# Reading a nanobody interface with CutA, residue by residue

The target was the divalent-cation tolerance protein CutA from Actinomycetota: MRDMERQVVEMQITCGSEAEATTIADALVERRLAACVQALPIRSTYRWQGAIERDDELLLLVKTVAARIDDVCATVHELHSYDVPALTVVEVAGGSDDYLDWVRTETS

The starting binder was this nanobody (VHH): EVKLVESGGGLVQPGGSLRLSCAASGSTDIFKMMGWYRQTPGKQRDLVADILSSGRAYYGDSVKGRFTISRDNTKNTVYLQMNSLKPEDTAVYYCYGVNSNSDRYWGQGTQVTVSS

The predicted pose of the binder on its target:
């Protein structure tokens, strides 16, 4: 049975600009809070203050471990320009053992 | 034009102390992150410490307990107090900053040499 602290997770964080995405991604990797941060362009549709908004944004896929979730959240909150940044956590149910071990090593 | 200007480097004996300063000029916004990297010849820059505008700090393992980072938001200035210096701390120390728009800035570097 795996230790819950070592559980690999993918955190998903939406950024409003490439500069913001780069700042957050670099900070997370530099601080060893993430092994890898992938960025992809997205189109968002959402309700905000009574209106439907549509934006081009960047989605960060953050490969880390459960033990780092709180520190990632704190760092993102300090660096993010949004009042309520989209930040969700997805547990990684499996994958290649070498890759998952690498994630654990780079976040220790 | 925004510039980061380091000061405080120099030559010191092992066990000694130095205090580095870095001021951001040409900006009206408080930088959301400021910090210090260091580099020895032939190696990549290593994060020494950084500090968010809130005062929340992070330290690299090799300096934790010996170095203290602080900042003065009213002056857009970051400080690095370096105590118990070792020869291994010898490097060029670069100031680093991220402004409110996430623009990234580097200083020109200041030499710190720890040698008897």
């Amino acid at each position: 049975m795996r230790d819950m602290e070592r559980q690999v997770v993918e955190m998903q964080i939406t950024c409003g600009s490439e500069a913001e995405a780069t700042t957050i991604a670099d900070a997370l990797v530099e601080r060893r809070l993430a092994a890898c941060v992938q960025a992809l362009p997205i189109r968002s549709t959402y309700r905000w203050q009574g209106a439907i908004e549509r934006d081009d944004e960047l989605l960060l896929l953050v490969k880390t471990v459960a033990a780092r979730i709180d520190d990632v959240c704190a760092t993102v909150h300090e660096l993010h320009s949004y009042d309520v940044p989209a930040l969700t956590v997805v547990e990684v149910a499996g994958g290649s053992d070498d890759y998952l071990d690498w994630v654990r090593t780079e976040t220790s | 034009e925004v510039k980061l200007v380091e000061s405080g480097g120099g030559l010191v004996q092992p066990g000694g102390s130095l205090r580095l300063s870095c001021a951001a000029s040409g900006s009206t916004d408080i930088f959301k992150m400021m910090g210090w990297y260091r580099q020895t010849p032939g190696k990549q820059r290593d994060l020494v410490a950084d500090i968010l505008s809130s005062g929340r700090a992070y330290y690299g393992d090799s300096v934790k307990g010996r170095f203290t980072i602080s900042r003065d938001n009213t002056k857009n200035t970051v400080y690095l107090q370096m105590n118990s210096l070792k020869p291994e701390d010898t490097a060029v120390y670069y100031c680093y900053g991220v402004n409110s728009n996430s623009d990234r800035y580097w200083g020109q570097g200041t030499q710190v040499t720890v040698s008897s």

The site lay on two helical stretches of CutA, one carrying A19, T23, D26, E30 and R31, and the other A74, E78 and L79. Its charges were mostly acidic, with R31 the exception. The nanobody's CDR1 loop met target L79, CDR2 spanned R31, A74 and E78, and CDR3 covered A19, T23 and D26. Binder framework residues Y37 and L47 rested against target E30.

All structures and effects on binding reported here were computed, not measured in an experiment. Residues are numbered sequentially along each chain, without an antibody numbering scheme. Each mutant was made from, and compared with, the best predicted design up to that point, called the reference.

## CDR2, CDR3 and the helical face

The first mutant combined S54P and S102L. Binder S54 had hydrogen-bonded to target E78, while S102 lay against target A19 and made a backbone hydrogen bond with T23. The mutant ranked lower than the starting design, and its complex could not be modelled with confidence. Proline lacks serine's hydroxyl and restricts the backbone, which may have hurt, but its effect could not be separated from that of the leucine.

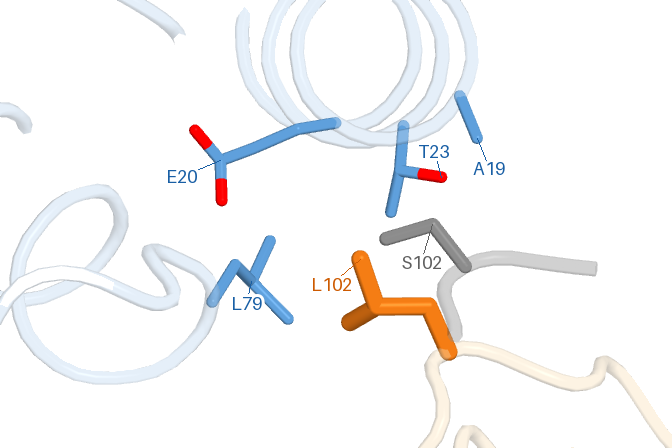
S102L is shown near target A19, E20, T23 and L79, with the old side chain gray, the new one orange and target residues blue. Throughout, dashed lines are the polar contacts of just the one model drawn; the text goes by what most predictions agree on, which may be fewer bonds.

Y58R changed a CDR2 tyrosine that leaned on target R31. This was a far poorer predicted binder, with no reliable placement on CutA. A likely reason is that the change removed a flat ring suited to lying against arginine and brought a second positive charge to the spot.

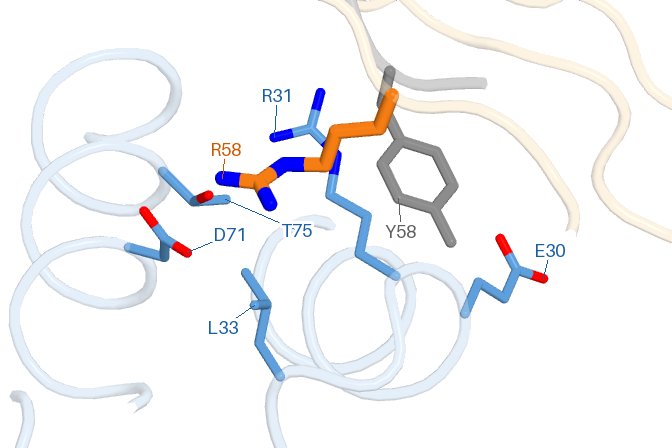
Y58R is shown with target E30, R31, L33, D71 and T75.

D50N and L52Q came together. Binder D50 had formed a salt bridge with target R31, and L52 had rested on target E78. The pair underperformed badly in silico and left the binding geometry uncertain. Asparagine keeps roughly the shape of aspartate without its charge, so loss of the salt bridge was a plausible cause, though the glutamine may also have contributed.

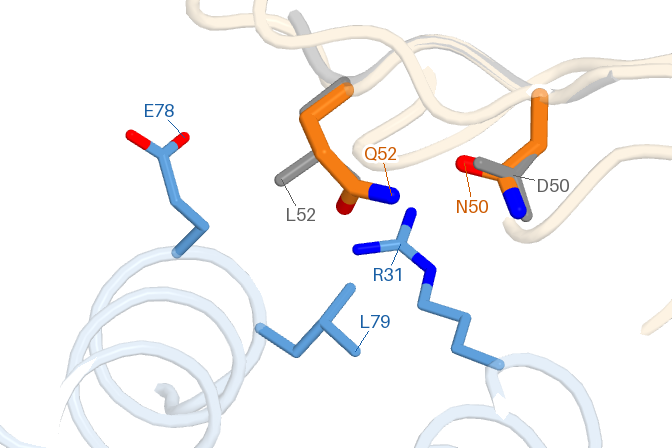
D50N and L52Q are laid onto the earlier design's pose beside target R31, E78 and L79.

L52G, on its own, removed the leucine side chain that touched target E78. It outperformed the starting design in silico and became the reference. Glycine only grazed target R31 and E78, and binder S54 lost its hydrogen bond to E78. However, binder Y58 gained packing against target L33 and D71, along with a hydrogen bond to D71. Less bulk or a freer backbone may have let CDR2 settle differently, so that the benefit appeared at a neighbouring residue.

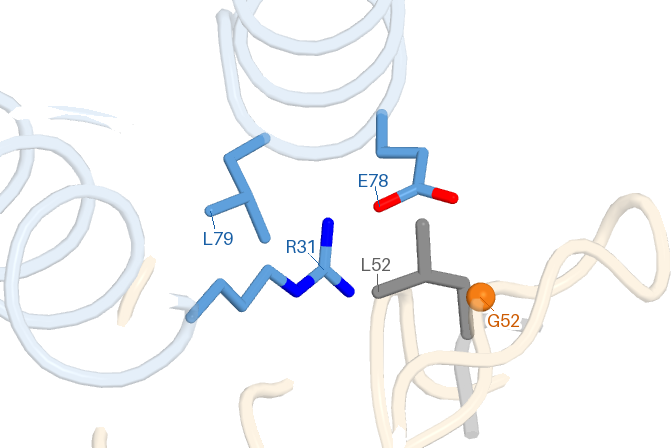
L52G is shown with target R31, E78 and L79.

## The charged patches at target D26, R31 and D71

Y58W was paired with R104E. Binder Y58 now touched target R31, L33 and D71, and R104 in CDR3 made a salt bridge with target D26. The combination was predicted to be very harmful. Tryptophan kept the packing partners but lost the hydrogen bond to D71, while E104 placed a negative charge close to D26. Both the missing bond and the repulsion could have counted against it.

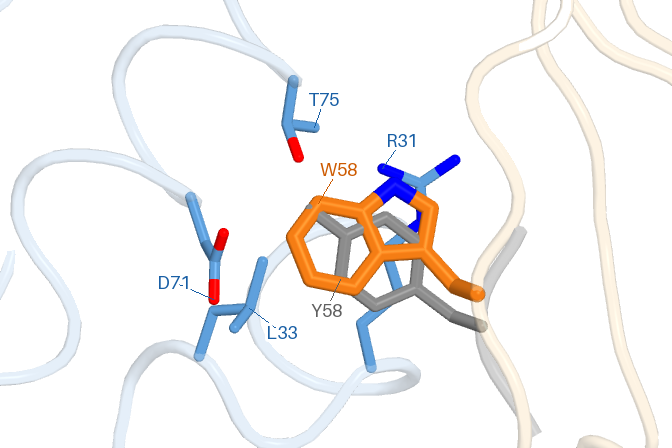
Y58W is shown among target R31, L33, D71 and T75.

R56D and Y58K altered neighbouring CDR2 side chains. In the reference, R56 formed a salt bridge with target D71 and touched A74, while Y58 hydrogen-bonded to the same aspartate. This mutant ranked far lower, and no dependable complex emerged. Aspartate would be expected to repel D71, and lysine offers no ring to lay against target R31.

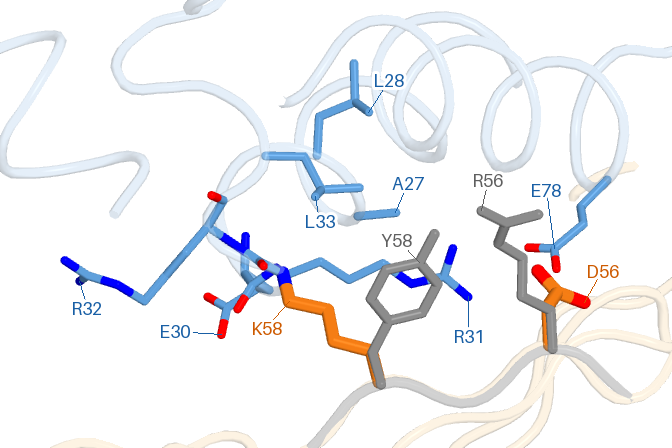
R56D and Y58K are laid onto the earlier design's pose, with target residues including E30, R31, L33 and E78.

The next changes were M33R and R104K. Binder M33 in CDR1 had only brushed target A27, R31 and L79, whereas R104 paired with target D26. The result was a much poorer predicted binder whose contacts could not be assigned. Lysine preserved the charge at 104, which casts some suspicion on the new arginine near target R31, but lysine's shorter reach could also have mattered.

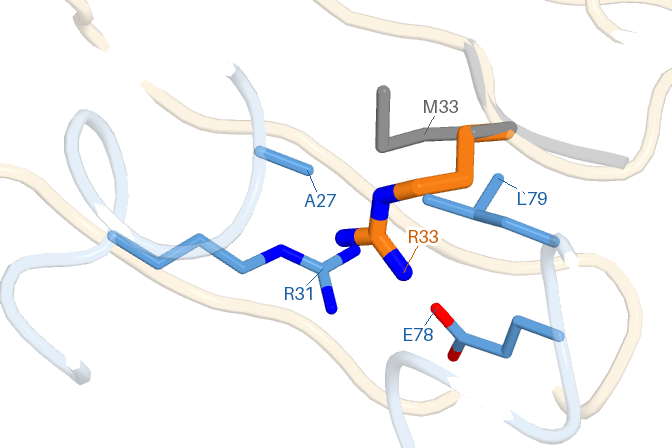
M33R is laid onto the earlier design's pose near target A27, R31, E78 and L79.

Y58E and V98Q replaced the tyrosine lying across target R31, L33 and D71 and a CDR3 valine touching target T23. Together they underperformed by a wide margin in silico, with no convincing docked arrangement. Glutamate might in principle pair with R31, but it would also approach acidic D71, and both changes traded packing surface for flexible polar groups.

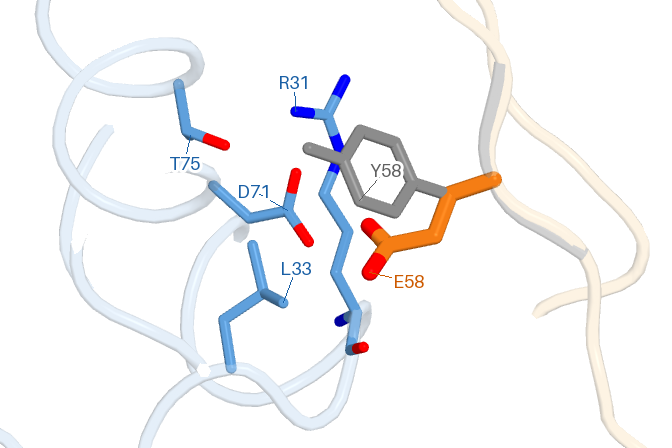
Y58E is laid onto the earlier design's pose with target R31, L33, D71 and T75.

## The surfaces around target A19, D71 and E78

G52L restored the original leucine where glycine had skimmed target R31 and E78, and S102G trimmed the serine that met target A19 and T23. The mutant ranked far below the reference and could not be placed confidently. Undoing L52G probably explained part of this. Since the starting design had a defined interface with that same leucine, glycine at 102 probably added a cost, perhaps by loosening CDR3.

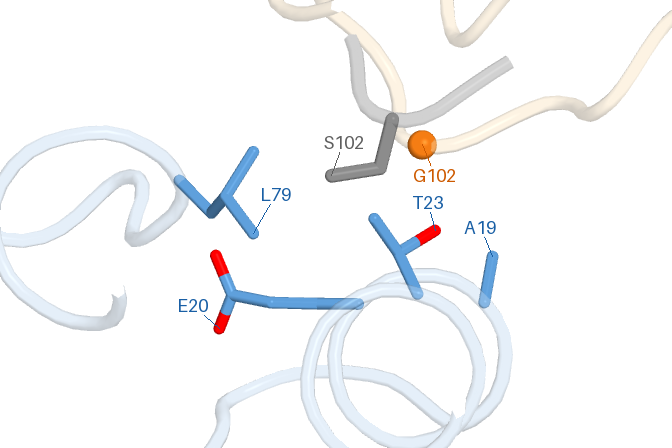
S102G is shown near target A19, E20, T23 and L79.

S54F and R56H put rings into CDR2. Binder S54 had been in marginal contact with target E78, and R56 had engaged target D71 and A74. These changes were predicted to be strongly harmful, and the modelled complex was unreliable. Histidine is shorter than arginine and mostly neutral, so it probably could not sustain the salt bridge, while phenylalanine may have crowded the loop.

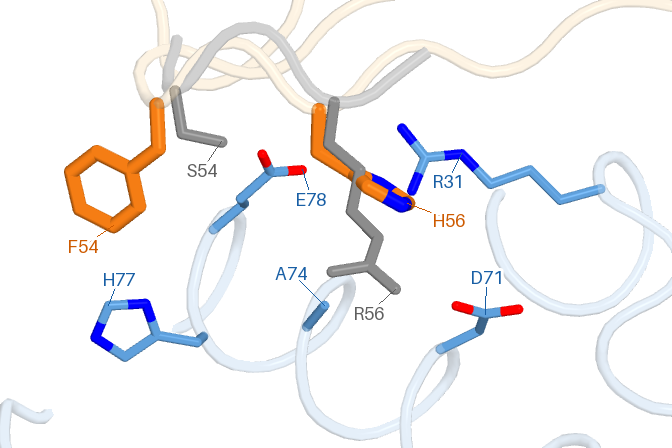
S54F and R56H are shown with target R31, D71, A74, H77 and E78.

Y58V changed only the tyrosine that covered target R31 and L33 and hydrogen-bonded to D71. It made a far poorer predicted binder, without a trustworthy pose. Hydrophobic character alone therefore seemed insufficient here: valine has neither the ring's reach nor its hydroxyl.

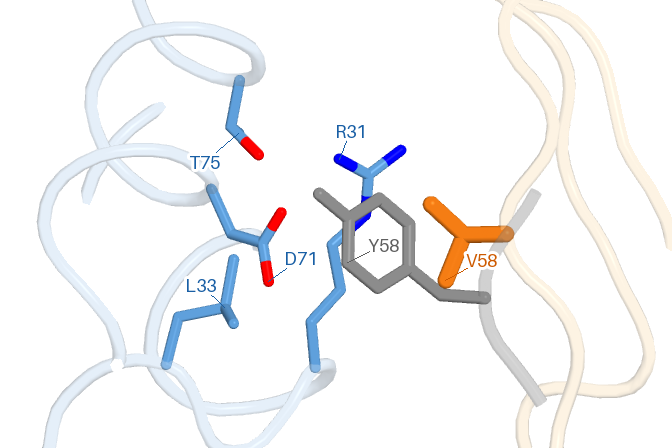
Y58V is shown facing target R31, L33, D71 and T75.

G52I and Y58W enlarged both the glycine near target R31 and E78 and the tyrosine on target R31, L33 and D71. The mutant ranked much lower, and its position on CutA remained unresolved. Isoleucine may have refilled the space opened by L52G, and tryptophan could not supply tyrosine's hydroxyl.

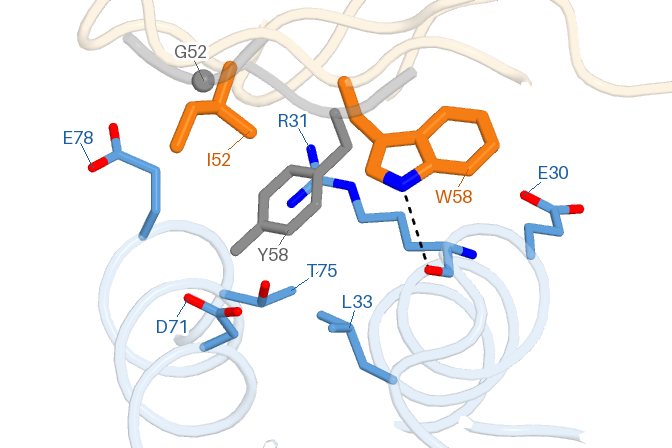
G52I and Y58W are shown with target E30, R31, L33, D71, T75 and E78.

Y58L came with S102K, changing the binder's contacts with target R31, L33 and D71 on one side and A19 and T23 on the other. This mutant underperformed heavily in silico and gave no interpretable interface. Lysine might have suited nearby target E20, but any such benefit could have been masked by the loss of the tyrosine.

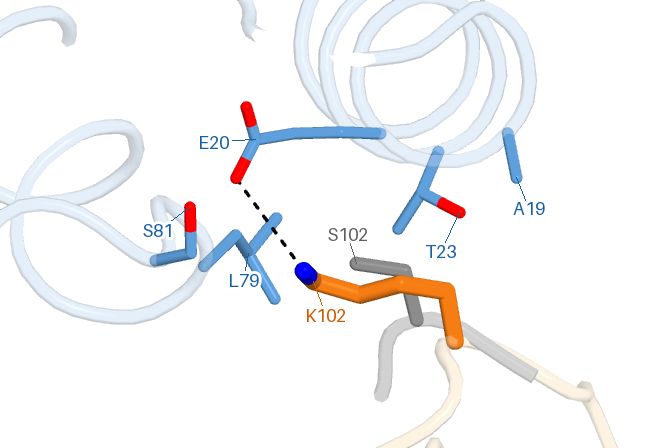
S102K is shown near target A19, E20, T23, L79 and S81.

D50H and G52E moved an acidic group along CDR2. Binder D50 had packed and formed a salt bridge with target R31, while G52 scarcely reached R31 and E78. The predicted effect was severely harmful, and no pose was well supported. An acid at 52 apparently could not stand in for the one at 50, and it may have been repelled by E78.

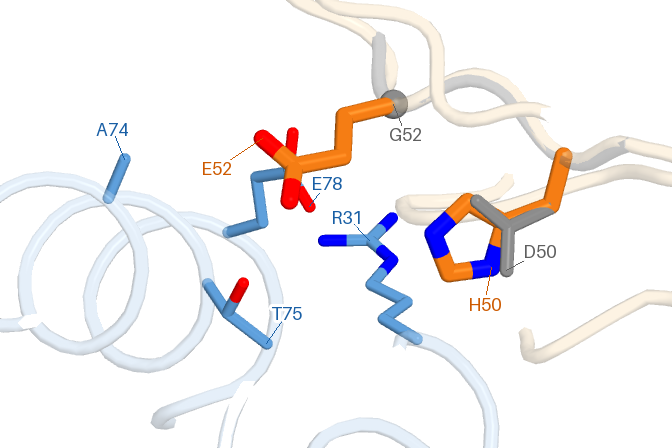
D50H and G52E are laid onto the earlier design's pose beside target R31, A74, T75 and E78.

R56I and Y58I substituted isoleucine for the arginine and tyrosine that both bonded to target D71. The mutant ranked far lower, with its orientation on the target in doubt. Isoleucine's side chain can form neither a salt bridge nor a hydrogen bond, so D71 presumably lost its polar partners.

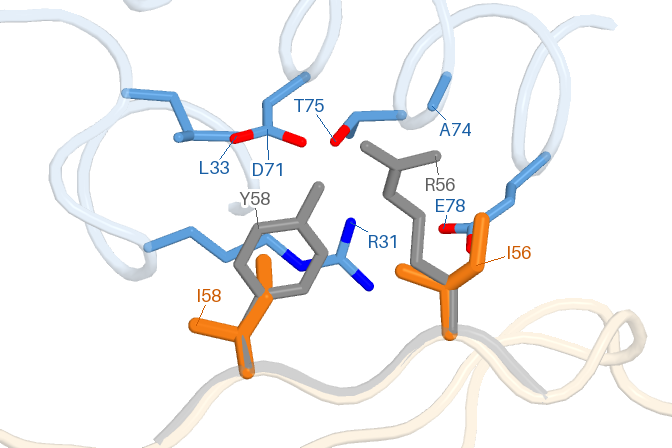
R56I and Y58I are laid onto the earlier design's pose with target R31, L33, D71, A74, T75 and E78.

## The loops around target L79

M33L and S102Y changed CDR1 and CDR3 together. Binder M33 had lightly touched target A27, R31 and L79, and S102 had contacted target A19 and T23. This was a better predicted binder, and both changes entered the reference.

The new Y102 lay against target A19, E20 and T23 and hydrogen-bonded to E20 and to the backbone of L79 and S81. The binder's L33 only grazed target R31 and L79. Elsewhere, binder S54 regained its hydrogen bond to target E78, while binder K32 lost its bond to the L79 backbone. The tyrosine's broader contact was a plausible source of the gain, but the leucine's share was not isolated.

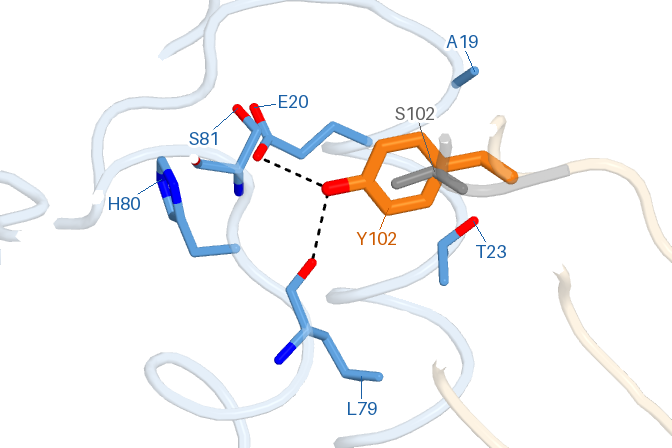
S102Y is shown with target A19, E20, T23, L79, H80 and S81.

G52Y and Y58I shifted a tyrosine within CDR2. In this reference, G52 hardly touched target E78, while Y58 lay on target R31, L33 and D71 and bonded to the D71 backbone. The mutant underperformed greatly in silico. Y52 did pack against target E78 and L79, but I58 barely reached R31, and binder R56 lost its packing on target A74. The new contacts apparently could not make up for those given up around D71.

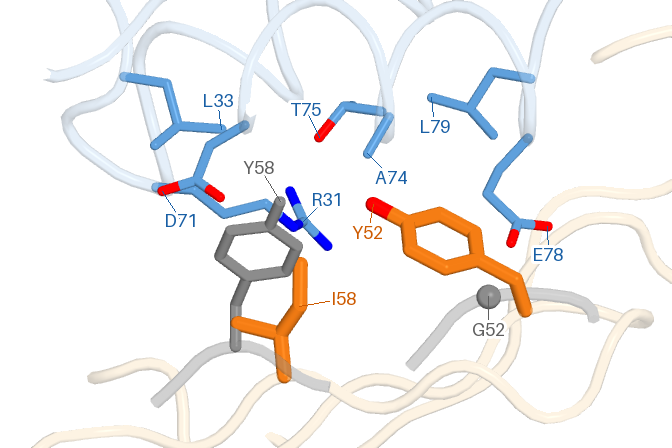
G52Y and Y58I are shown with target residues including R31, L33, D71, E78 and L79.

G55L was combined with Y102N. Binder G55 had been at the fringe of target E78, and Y102 had spanned target A19, E20 and T23 and the backbone of L79 and S81. The mutant ranked higher and became the reference.

N102 kept packing on target A19 and E20 and hydrogen-bonded to T23, while L55 made little contact. Binder K32 recovered its bond to the target L79 backbone, D50 gained packing on target R31, and S54 on target E78, although Y58 lost its bond to the target D71 backbone. The smaller asparagine may have left room for K32, or leucine may have reshaped CDR2; neither change was tested alone.

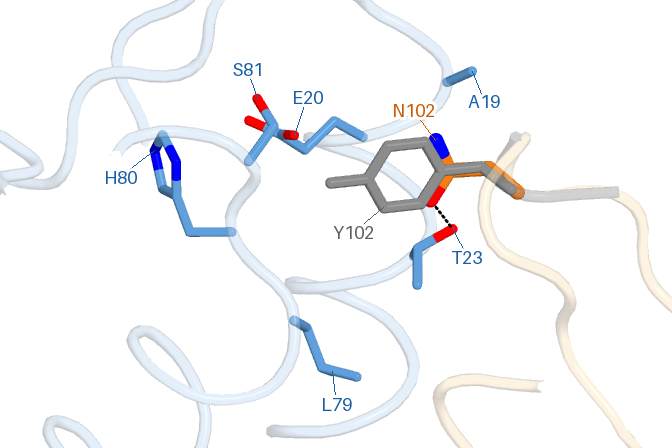
Y102N is shown with target A19, E20, T23, L79, H80 and S81.

G52R and S53G changed adjacent CDR2 residues that both skimmed target E78, with G52 also near target R31. They were predicted to be highly harmful, and no credible complex was obtained. Arginine could in principle pair with E78, but its bulk and its proximity to R31 may have outweighed that, and glycine at 53 may have loosened the loop.

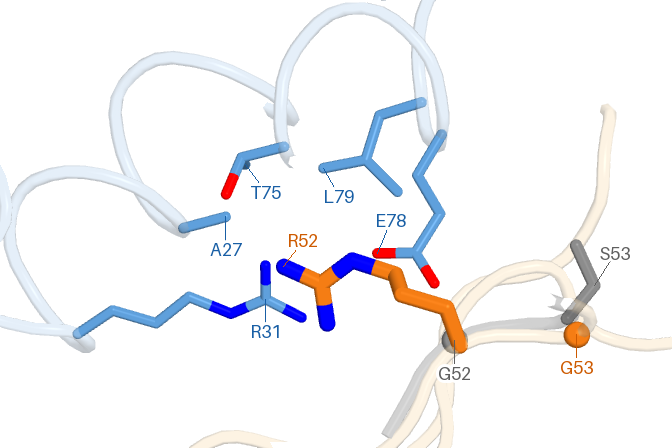
G52R and S53G are laid onto the earlier design's pose near target A27, R31, T75, E78 and L79.

## The whole interface

The best design overall carried M33L, L52G, G55L and S102N relative to the start: EVKLVESGGGLVQPGGSLRLSCAASGSTDIFKLMGWYRQTPGKQRDLVADIGSSLRAYYGDSVKGRFTISRDNTKNTVYLQMNSLKPEDTAVYYCYGVNSNNDRYWGQGTQVTVSS

It ranked far higher than the starting nanobody, and its interface was predicted with confidence.

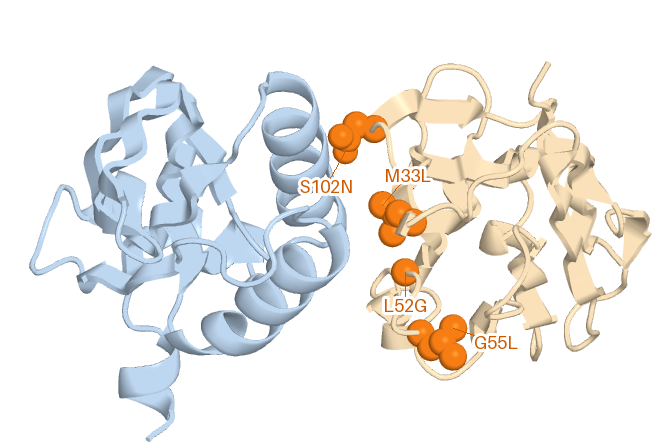
The whole final complex is shown with the target pale blue, the binder pale orange and the side chains that differ from the start as orange spheres.

The predictions favor a binder that meets target R31 and D71 with complementary chemistry: an acid at binder position 50 for R31, arginine at 56 for D71, and tyrosine at 58 to cover target R31, L33 and D71 while hydrogen-bonding to the aspartate. The case for Y58 is the firmest, because every mutant that replaced it ranked far lower, including the single changes to arginine and valine. Support for D50, for R56 and for R104 opposite target D26 rests on their modelled salt bridges and on paired changes.

The predictions also favor glycine at binder position 52, where removing the side chain helped on its own. At 102 they lean toward a neutral hydrogen-bonding side chain, asparagine or tyrosine, against target A19, E20 and T23. Leucines at binder positions 33 and 55 accompanied gains but made little direct contact. Binder K32 on target L79, S54 on target E78, and Y37 and L47 on target E30 completed the interface, though K32, Y37 and L47 were never varied.

For better predicted binding, avoid placing like charges beside target D26, R31 or D71, adding bulk at binder position 52, or giving up the ring and hydroxyl of Y58.